Mutating a minibinder against a Dactylosporangium protein

The target was a pyridoxamine 5'-phosphate oxidase family protein from Dactylosporangium.

Target sequence: MGAFEDVARAVLDGNRYVVLGTADGEGRPWVSPVFYTLSGYRELIWMSSPGARHSRNLAERPEVSLVVYDSSLPVGEPDAVYMAGVAAEVTGSAVAAVAAAYGDAALPKGGRRVKIDEVTGDGVYRMYRATVREHWVLDPDSRPDGRASVTL

Starting binder: MSDFERELEEVLAVLEKAAREGSESARILIALIARIREAARRRDAEALERLKLEARAQKQRADAEVKELYARVIFDLRRYLRELRRAQQ

The two are predicted to dock like this:
């Protein structure tokens, strides 16, 4: 069935912020909205300080829960895509390509290109990538959680 | 006229104005409503479920004013589908 998948793709394409759910070594939860770009529907890319709590959490525990939703919708008819996977800082030779792809995808969404020296060496930021293992789309009729599993 | 038909007519009146003013999003929703009405006339719950999901996907692409009208159509269609399935059991 492609119809739930079409909804999920439309939500992921049409929104600018993802809420990251991370946890520290003791399992304490932390939530962080970040501007994201897509590299296919199984990878989300963002830029953050490695000193941020969510970045430090991911360095210790790579498991991440994610949600993209449209908060501008009327009450009663929300849309959201929920995701689970792992995330890590992008390191080594991959940084330049990921930063370039991020910048290309960010421009149409109102973001900016990334200078490589911002995200390497003495730069304030790093590039992060989530690899999504599971997707769900909001569906009020799906039990028990109101989420229909989709394959993207 | 059913409540669902009346609800759709109210939305159509607003959409027709927006479409005359150049809204592509409104034109798309008008066409979708026509397909919804046809499926409802046939009492085709399966087709209505697919159209509901198509409407949800299109809502994300619509301009802000039309997004609200999509949300109203989807809400009314969900309610109608519950009534239709109950009646068919």
């Amino acid at each position: 069935m492609g119809a739930f998948e079409d909804v999920a793709r439309a939500v992921l394409d049409g929104n600018r912020y993802v809420v990251l759910g991370t946890a520290d070594g003791e399992g304490r939860p932390w939530v962080s909205p970040v501007f994201y770009t897509l590299s296919g529907y199984r990878e989300l890319i963002w830029m953050s300080s490695p000193g941020a709590r969510h970045s430090r959490n991911l360095a210790e525990r790579p498991e991440v829960s994610l949600v993209v939703y449209d908060s501008s919708l009327p009450v009663g008819e929300p849309d959201a895509v929920y995701m689970a996977g792992v995330a890590a800082e992008v390191t080594g030779s991959a940084v330049a390509a990921v930063a370039a792809a991020y910048g290309d995808a960010a421009l149409p969404k109102g973001g900016r290109r990334v200078k490589i020296d911002e995200v390497t060496g003495d730069g304030v930021y790093r590039m992060y990538r989530a690899t999504v293992r599971e997707h769900w789309v909001l569906d009020p009729d799906s039990r028990p959680d109101g989420r229909a599993s989709v394959t993207l | 006229m059913s409540d669902f038909e009346r609800e759709l007519e109210e939305v159509l009146a607003v959409l027709e104005k927006a479409a005359r003013e150049g809204s592509e999003s409104a034109r798309i929703l008008i066409a979708l409503i026509a397909r919804i009405r046809e499926a409802a006339r046939r009492r085709d719950a399966e087709a209505l479920e697919r159209l509901k999901l198509e409407a949800r996907a299109q809502k994300q692409r619509a301009d802000a004013e039309v997004k609200e009208l999509y949300a109203r159509v989807i809400f009314d269609l969900r309610r109608y589908l519950r009534e239709l399935r109950r009646a068919q059991q």

All structures and binding effects here were computed, and none was measured in an experiment.

Variant 1. R56E was made in the starting design, the initial reference. On binder helix 3, R56 had touched target V7, formed a salt bridge with D79 and hydrogen-bonded to the L138 backbone. The predicted binding verdict was steady, and the reference stayed. E56 made no lasting contact, and the binder docked differently, perhaps because glutamate would repel D79. The tie therefore did not show that the original pose could do without arginine.

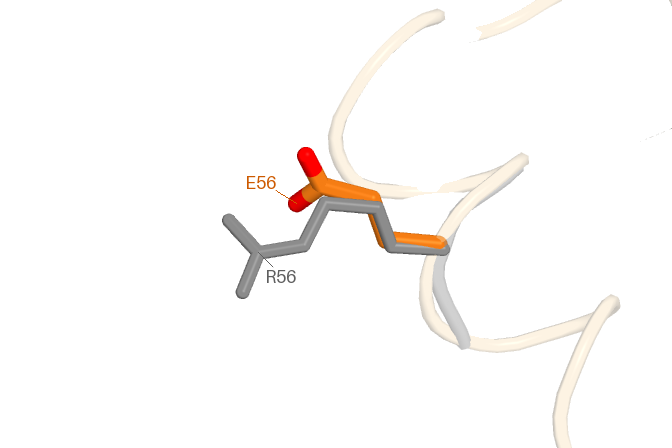
R56E with the old binder overlaid on the new pose, old side chain gray and new orange; target residues, blue in close-ups, are too distant to appear. Each close-up shows one of several predicted models, with close polar atoms joined by dashes; the text counts only contacts that most of the models share.

Variant 2. L53W and A57I enlarged neighbors on helix 3, where L53 had nestled against target A3, F4 and V7, and A57 against V7. In the model, the pair seemed unfavorable to binding and was dropped. No reliable pose emerged. The added bulk may have crowded the target helix, though neither mutation was tested alone.

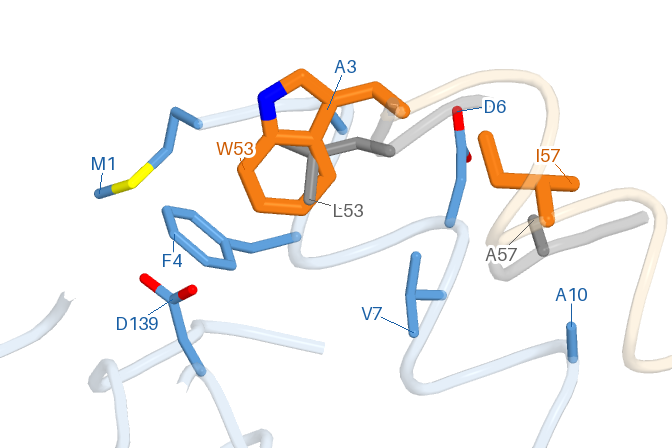
L53W and A57I near target A3, F4, D6, V7 and A10.

Variant 3. R78A shortened a helix 4 arginine that had formed a salt bridge with target E77. The takeaway was that predicted binding held steady, so the reference was unchanged. A78 only grazed E77, while binder Q60 gained a hydrogen bond to target D70. Either the salt bridge contributed little, as is common for exposed ion pairs, or the new bond compensated.

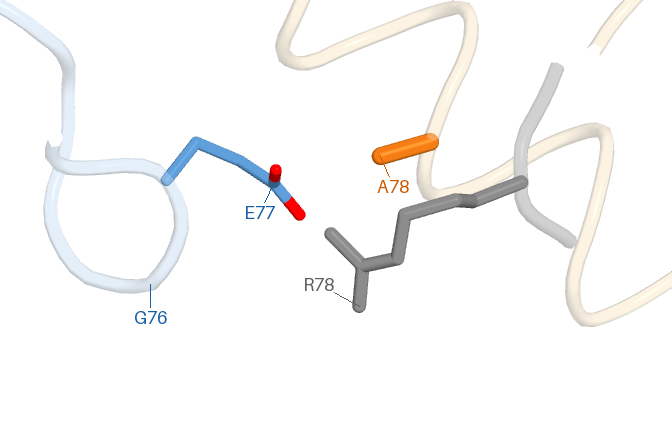
R78A beside target G76 and E77.

Variant 4. R50V changed a helix 3 residue with no lasting target contact, and E68F a helix 4 residue that had rested on target P74. Afterward, the computed affinity was about the same, and neither was kept. V50 stayed unengaged and F68 still lay against P74. Binder K52 and R78 gained salt bridges to target D141, and Q60 a hydrogen bond to target D79, apparently for no net benefit.

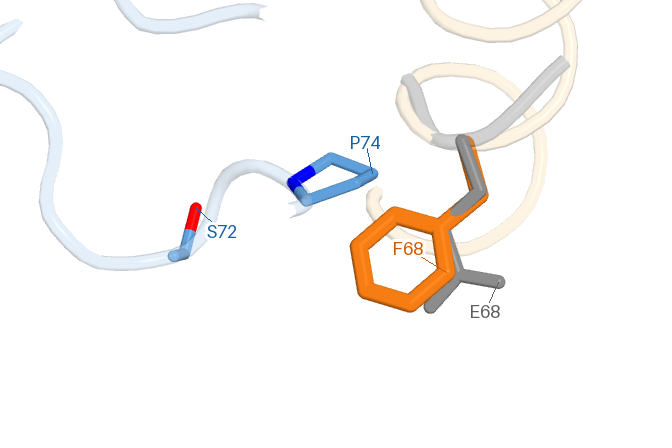
E68F beside target S72 and P74.

Variant 5. R56Y and K59R altered the helix 3 residues paired with target D79. R56 had also contacted target V7 and L138, while K59 had lain against L73 and hydrogen-bonded to the E77 backbone. The expected effect on affinity was detrimental, and the reference stood. The binder could not be placed with confidence. Tyrosine cannot replace arginine's charge, which was one possible cause, but the two effects were not separated.

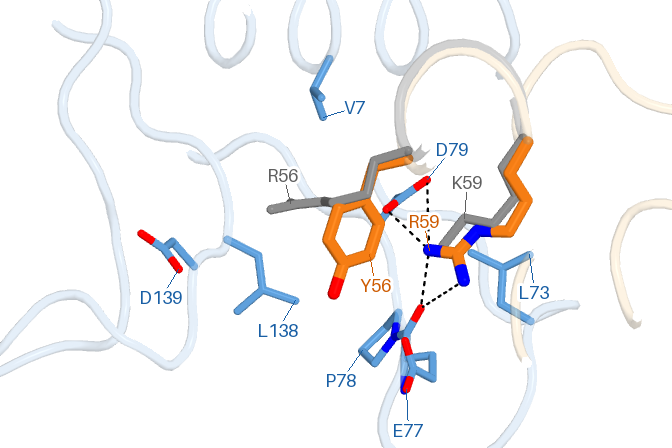
R56Y and K59R among target V7, L73, E77, D79 and L138.

Variant 6. E68D removed a methylene from the helix 4 side chain resting on target P74. On this prediction, it would make binding weaker, so E68 stayed. The pose was uncertain, leaving no contacts to explain the loss. Aspartate keeps the charge but has less reach and suits helices less well than glutamate or the phenylalanine tolerated earlier, and either difference might have mattered.

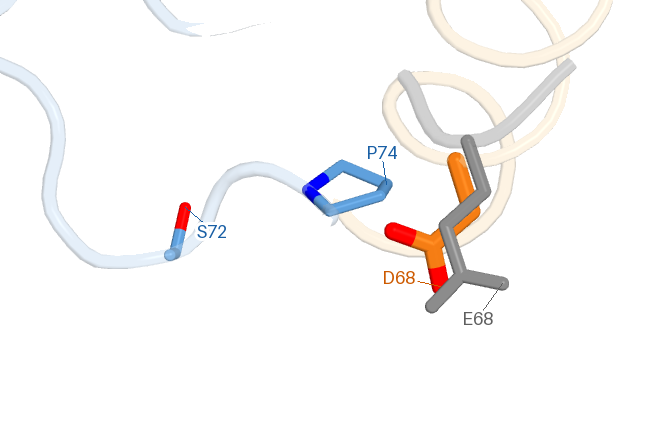
E68D beside target S72 and P74.

Variant 7. R50S put a small polar residue on helix 3, where arginine had made no persistent target contact. The modeled verdict was improved binding, and this variant became the reference. S50 hydrogen-bonded to the backbone of target G2, and binder L53 now touched G2 too. A short hydroxyl side chain probably suited the backbone at the target's N-terminus, offering a bond that valine could not.

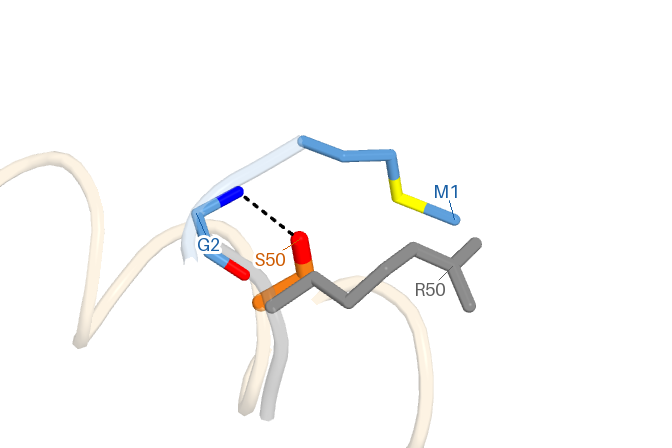
R50S beside target M1 and G2.

Variant 8. S50Q and K59N both fell on helix 3. In the new reference, S50 bonded to target G2, while K59 lay along L73 and paired with D79. The combination appeared unfavorable to predicted binding and was discarded. With no dependable pose, the cause was conjecture: glutamine may have been too long for serine's backbone bond, and asparagine lacked lysine's reach and charge.

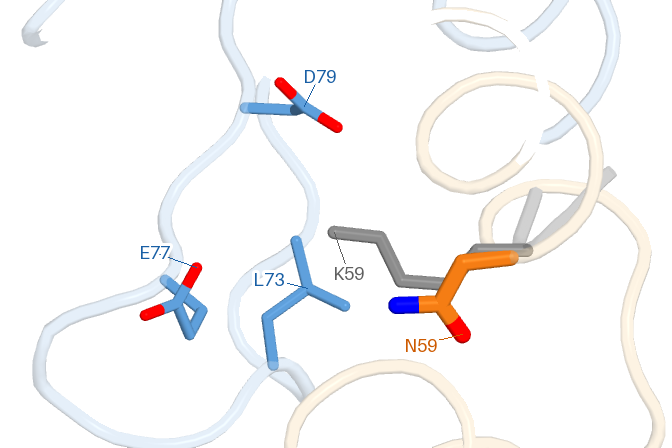
K59N near target L73, E77 and D79.

Variant 9. R56L and K59V made hydrophobic the helix 3 residues that had paired with target D79 and touched V7 and L73, respectively. The computed takeaway was that binding deteriorated, and the reference was retained. No convincing docking was found. Nonpolar side chains could in principle preserve some packing, but they would leave D79 without these charge partners and give up the bond to the target's L138 backbone.

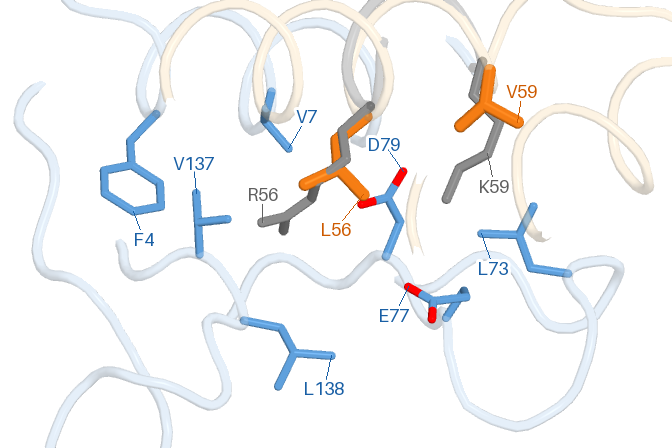
R56L and K59V among target V7, L73, D79 and L138.

Variant 10. K59M and Q60R moved a positive charge one step along helix 3. K59 had contacted target L73 and D79, and Q60 had fitted against A10 and V11 while hydrogen-bonding to N15. After these mutations, predicted affinity was far lower, and both were dropped. The pose was unresolved. Methionine could not form the salt bridge, and arginine may have been too large for glutamine's site.

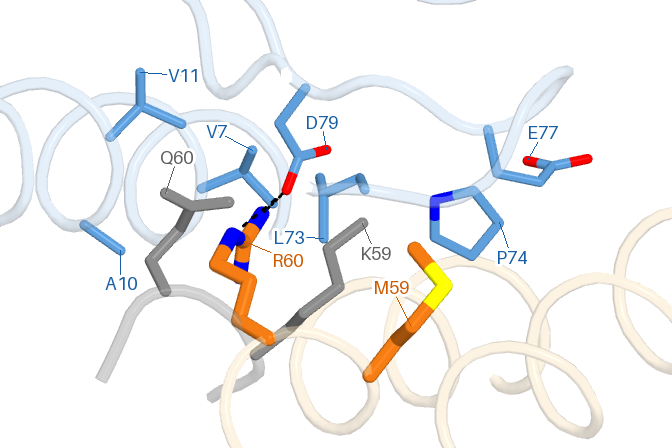
Q60R and K59M among target A10, V11, L73 and D79.

Variant 11. E54L on helix 3 and I74Q on helix 4 changed residues at the edge of the interface: E54 had brushed target M1 and G2, and I74 had brushed E77. The modeled effect on affinity was strongly detrimental, so the reference stayed. No trustworthy pose resulted, and such faint original contacts did not explain so large a loss.

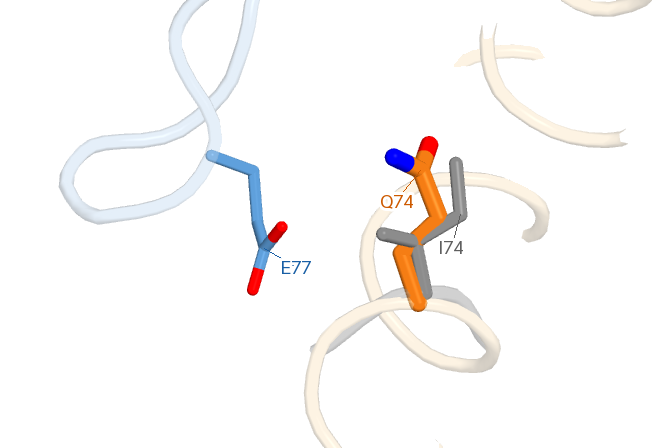
I74Q beside target E77.

Variant 12. L53I swapped in an isomer of the helix 3 leucine that had sat against target G2, A3, F4 and V7. By this prediction, binding would be weaker, and leucine was kept. The binder's placement became uncertain. Since size and hydrophobicity hardly changed, shape was the likely issue: isoleucine branches closer to the backbone and may have fitted this patch poorly.

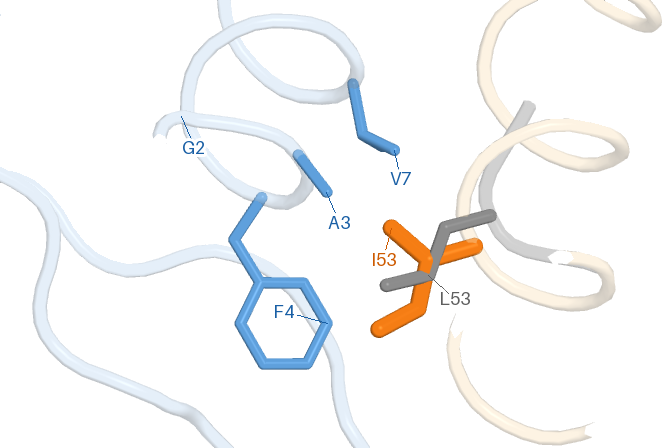
L53I among target G2, A3, F4 and V7.

Variant 13. Q60K on helix 3 came with I74Y on helix 4. Q60 had contacted target A10, V11 and N15, whereas I74 had only skimmed E77. The predicted verdict was much worse binding, and neither was carried forward. There was no reliable complex to inspect. Glutamine both donates and accepts hydrogen bonds while lysine only donates, which could have mattered, although the bulky tyrosine may also have contributed.

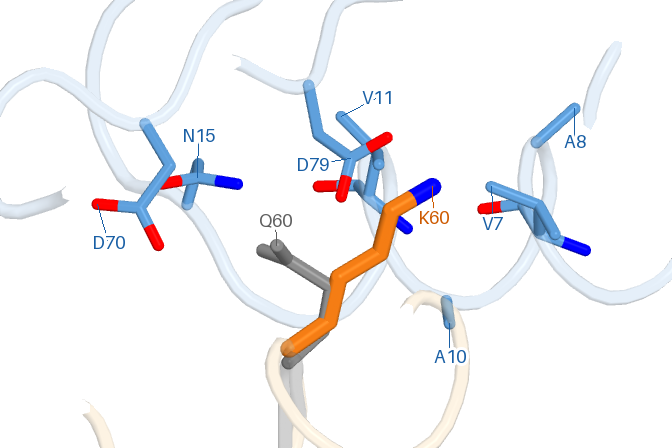
Q60K, with the variant overlaid on the earlier pose, near target A10, V11, N15, D70 and D79.

Variant 14. R56I replaced the helix 3 arginine that had engaged target V7, D79 and L138, and E68R reversed a helix 4 charge that by now only brushed S72 and P74. Together they seemed highly unfavorable to modeled binding and were set aside. The docking was doubtful. Losing arginine's polar contacts was a plausible cause, since no replacement at 56 had clearly preserved the original pose, but the share due to E68R was unknown.

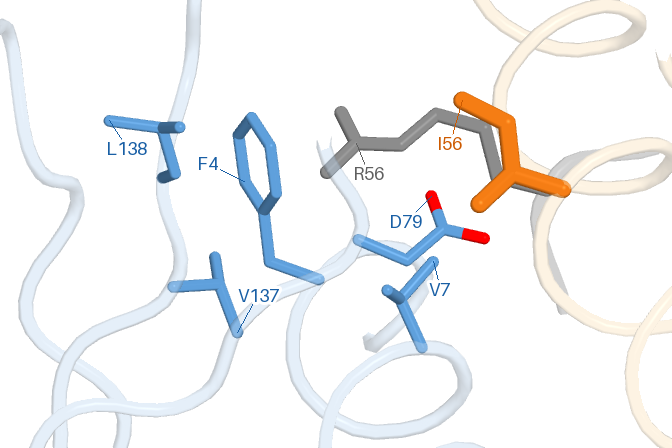
R56I among target F4, V7, D79, V137 and L138.

Variant 15. K59R on helix 3 was combined with F75H on helix 4. K59 had contacted target L73 and D79, and F75 had leaned on E77. The takeaway was that predicted binding improved greatly, making this the reference, with S50 retained. R59 kept lysine's contacts and added hydrogen bonds to the target backbone at E77 and P78, while H75 both touched and hydrogen-bonded to E77. Binder K67 gained a hydrogen bond to target S72, and R78 lost one to the target's G76 backbone. Arginine's broad donor group and histidine's polar ring probably suited this acidic loop, though neither could be credited alone.

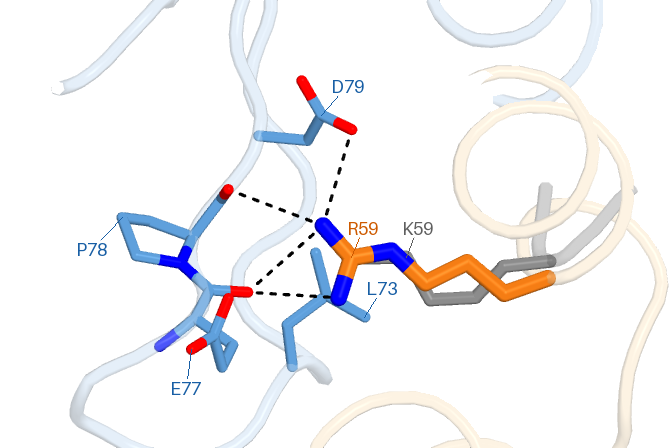
K59R among target L73, E77, P78 and D79.

Variant 16. R59F and H75K changed the same positions, where R59 had engaged target L73, E77, P78 and D79, and H75 had bonded to E77. After the change, computed affinity was much lower, and the reference held. F59 kept only the L73 packing, and K75 lay against target P74 instead of E77. Binder K67 lost its bonds to target D70 and S72, A71 lost touch with E77, and binder E49 sat near the like-charged D141. A new salt bridge from binder R61 to target D6 and packing of R78 against E77 apparently could not offset the disrupted polar network.

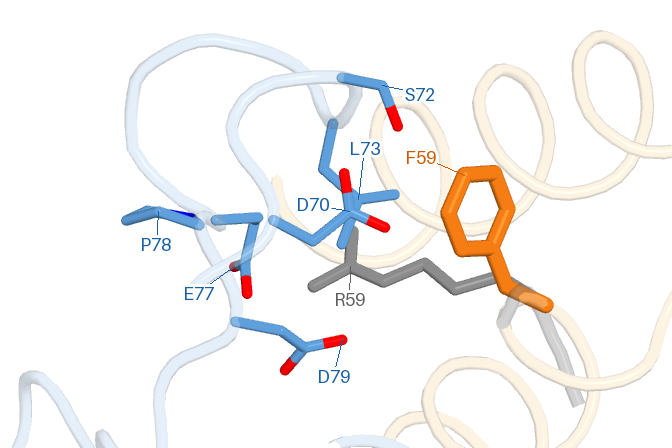
R59F among target D70, S72, L73, E77, P78 and D79.

Variant 17. Q60K on helix 3 was paired with H75N on helix 4. In this reference, Q60 sat against target A10 and V11 and hydrogen-bonded to N15 and D70, while H75 held E77. The expected effect on affinity was severely detrimental, so both were dropped. No clear pose formed. Every variant with a positive residue at 60 had fared badly, suggesting a preference for glutamine, but each carried a second mutation, here the loss of histidine's ring.

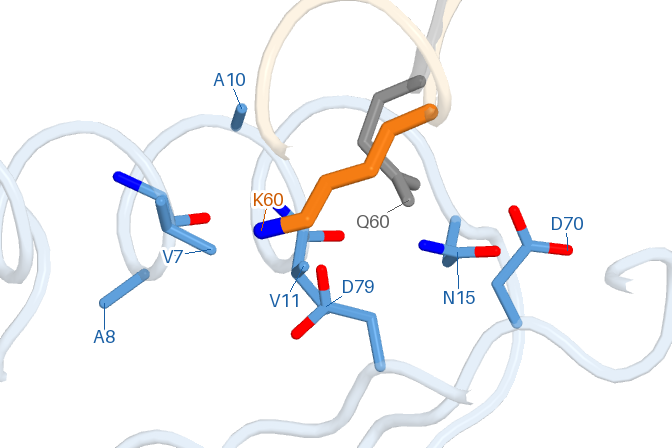
Q60K, with this variant superimposed on the earlier pose, near target A10, V11, N15 and D70.

Variant 18. A57V enlarged the helix 3 alanine that had touched target V7, and I74V trimmed the helix 4 residue that had grazed E77. On this prediction, the pair would make binding stronger, and it became the reference. V57 reached target D6 and A10 as well as V7, while V74 remained marginal. Binder R59 exchanged its backbone bonds to target E77 and P78 for a salt bridge with E77. Fuller packing against the target helix was a plausible reason, although A57V was not tested alone.

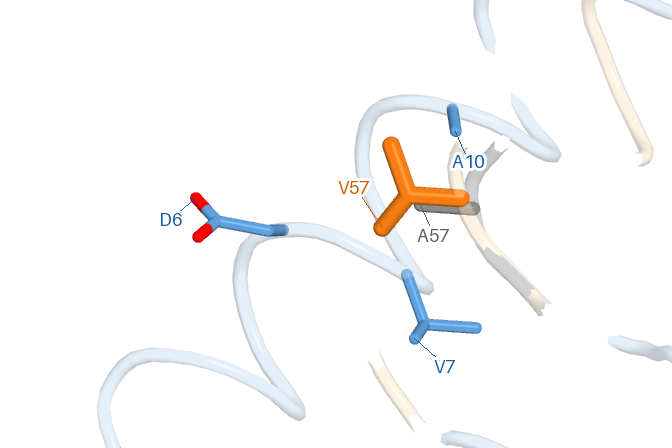
A57V beside target D6, V7 and A10.

The best design overall was variant 18, carrying R50S, A57V, K59R, I74V and F75H. It was predicted to bind far better than the starting design, and its interface was modeled with confidence.

Final binder: MSDFERELEEVLAVLEKAAREGSESARILIALIARIREAARRRDAEALESLKLEARVQRQRADAEVKELYARVVHDLRRYLRELRRAQQ

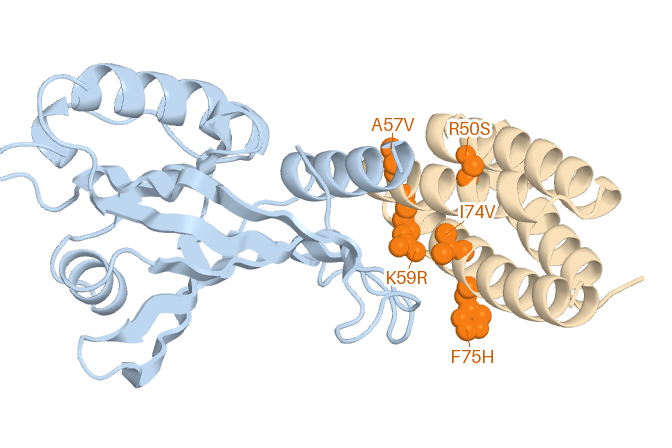
The final complex, with the target pale blue, the binder pale orange and side chains that differ from the start shown as orange spheres.

Against this target, the predictions favored a binder that combined snug packing on the N-terminal helix with polar contacts to the acidic stretch from D70 to D79. On binder helix 3, that meant leucine at 53 against target A3, F4 and V7, a compact hydrophobic residue such as valine at 57, and glutamine at 60 to fit against A10 and V11 while bonding to N15 and D70. Long positive side chains at 56 and 59, both arginine in the best design, paired with target D79. Serine was favored at 50, although its bond to target G2 was not among the final contacts.

On binder helix 4, the favored arrangement had K67 reaching target D70, S72 and L73, a small A71 against P74 and E77, and histidine at 75 bonding to E77. The salt bridge from binder R78 looked dispensable when tested in the starting design.

The predictions argued against isoleucine at 53 and aspartate at 68, conservative as those mutations looked. With less certainty, because the mutations came in pairs, they also disfavored uncharged residues at 56 or 59, positive ones at 60, lysine or asparagine at 75, glutamine or tyrosine at 74, and extra bulk at 53 and 57 together.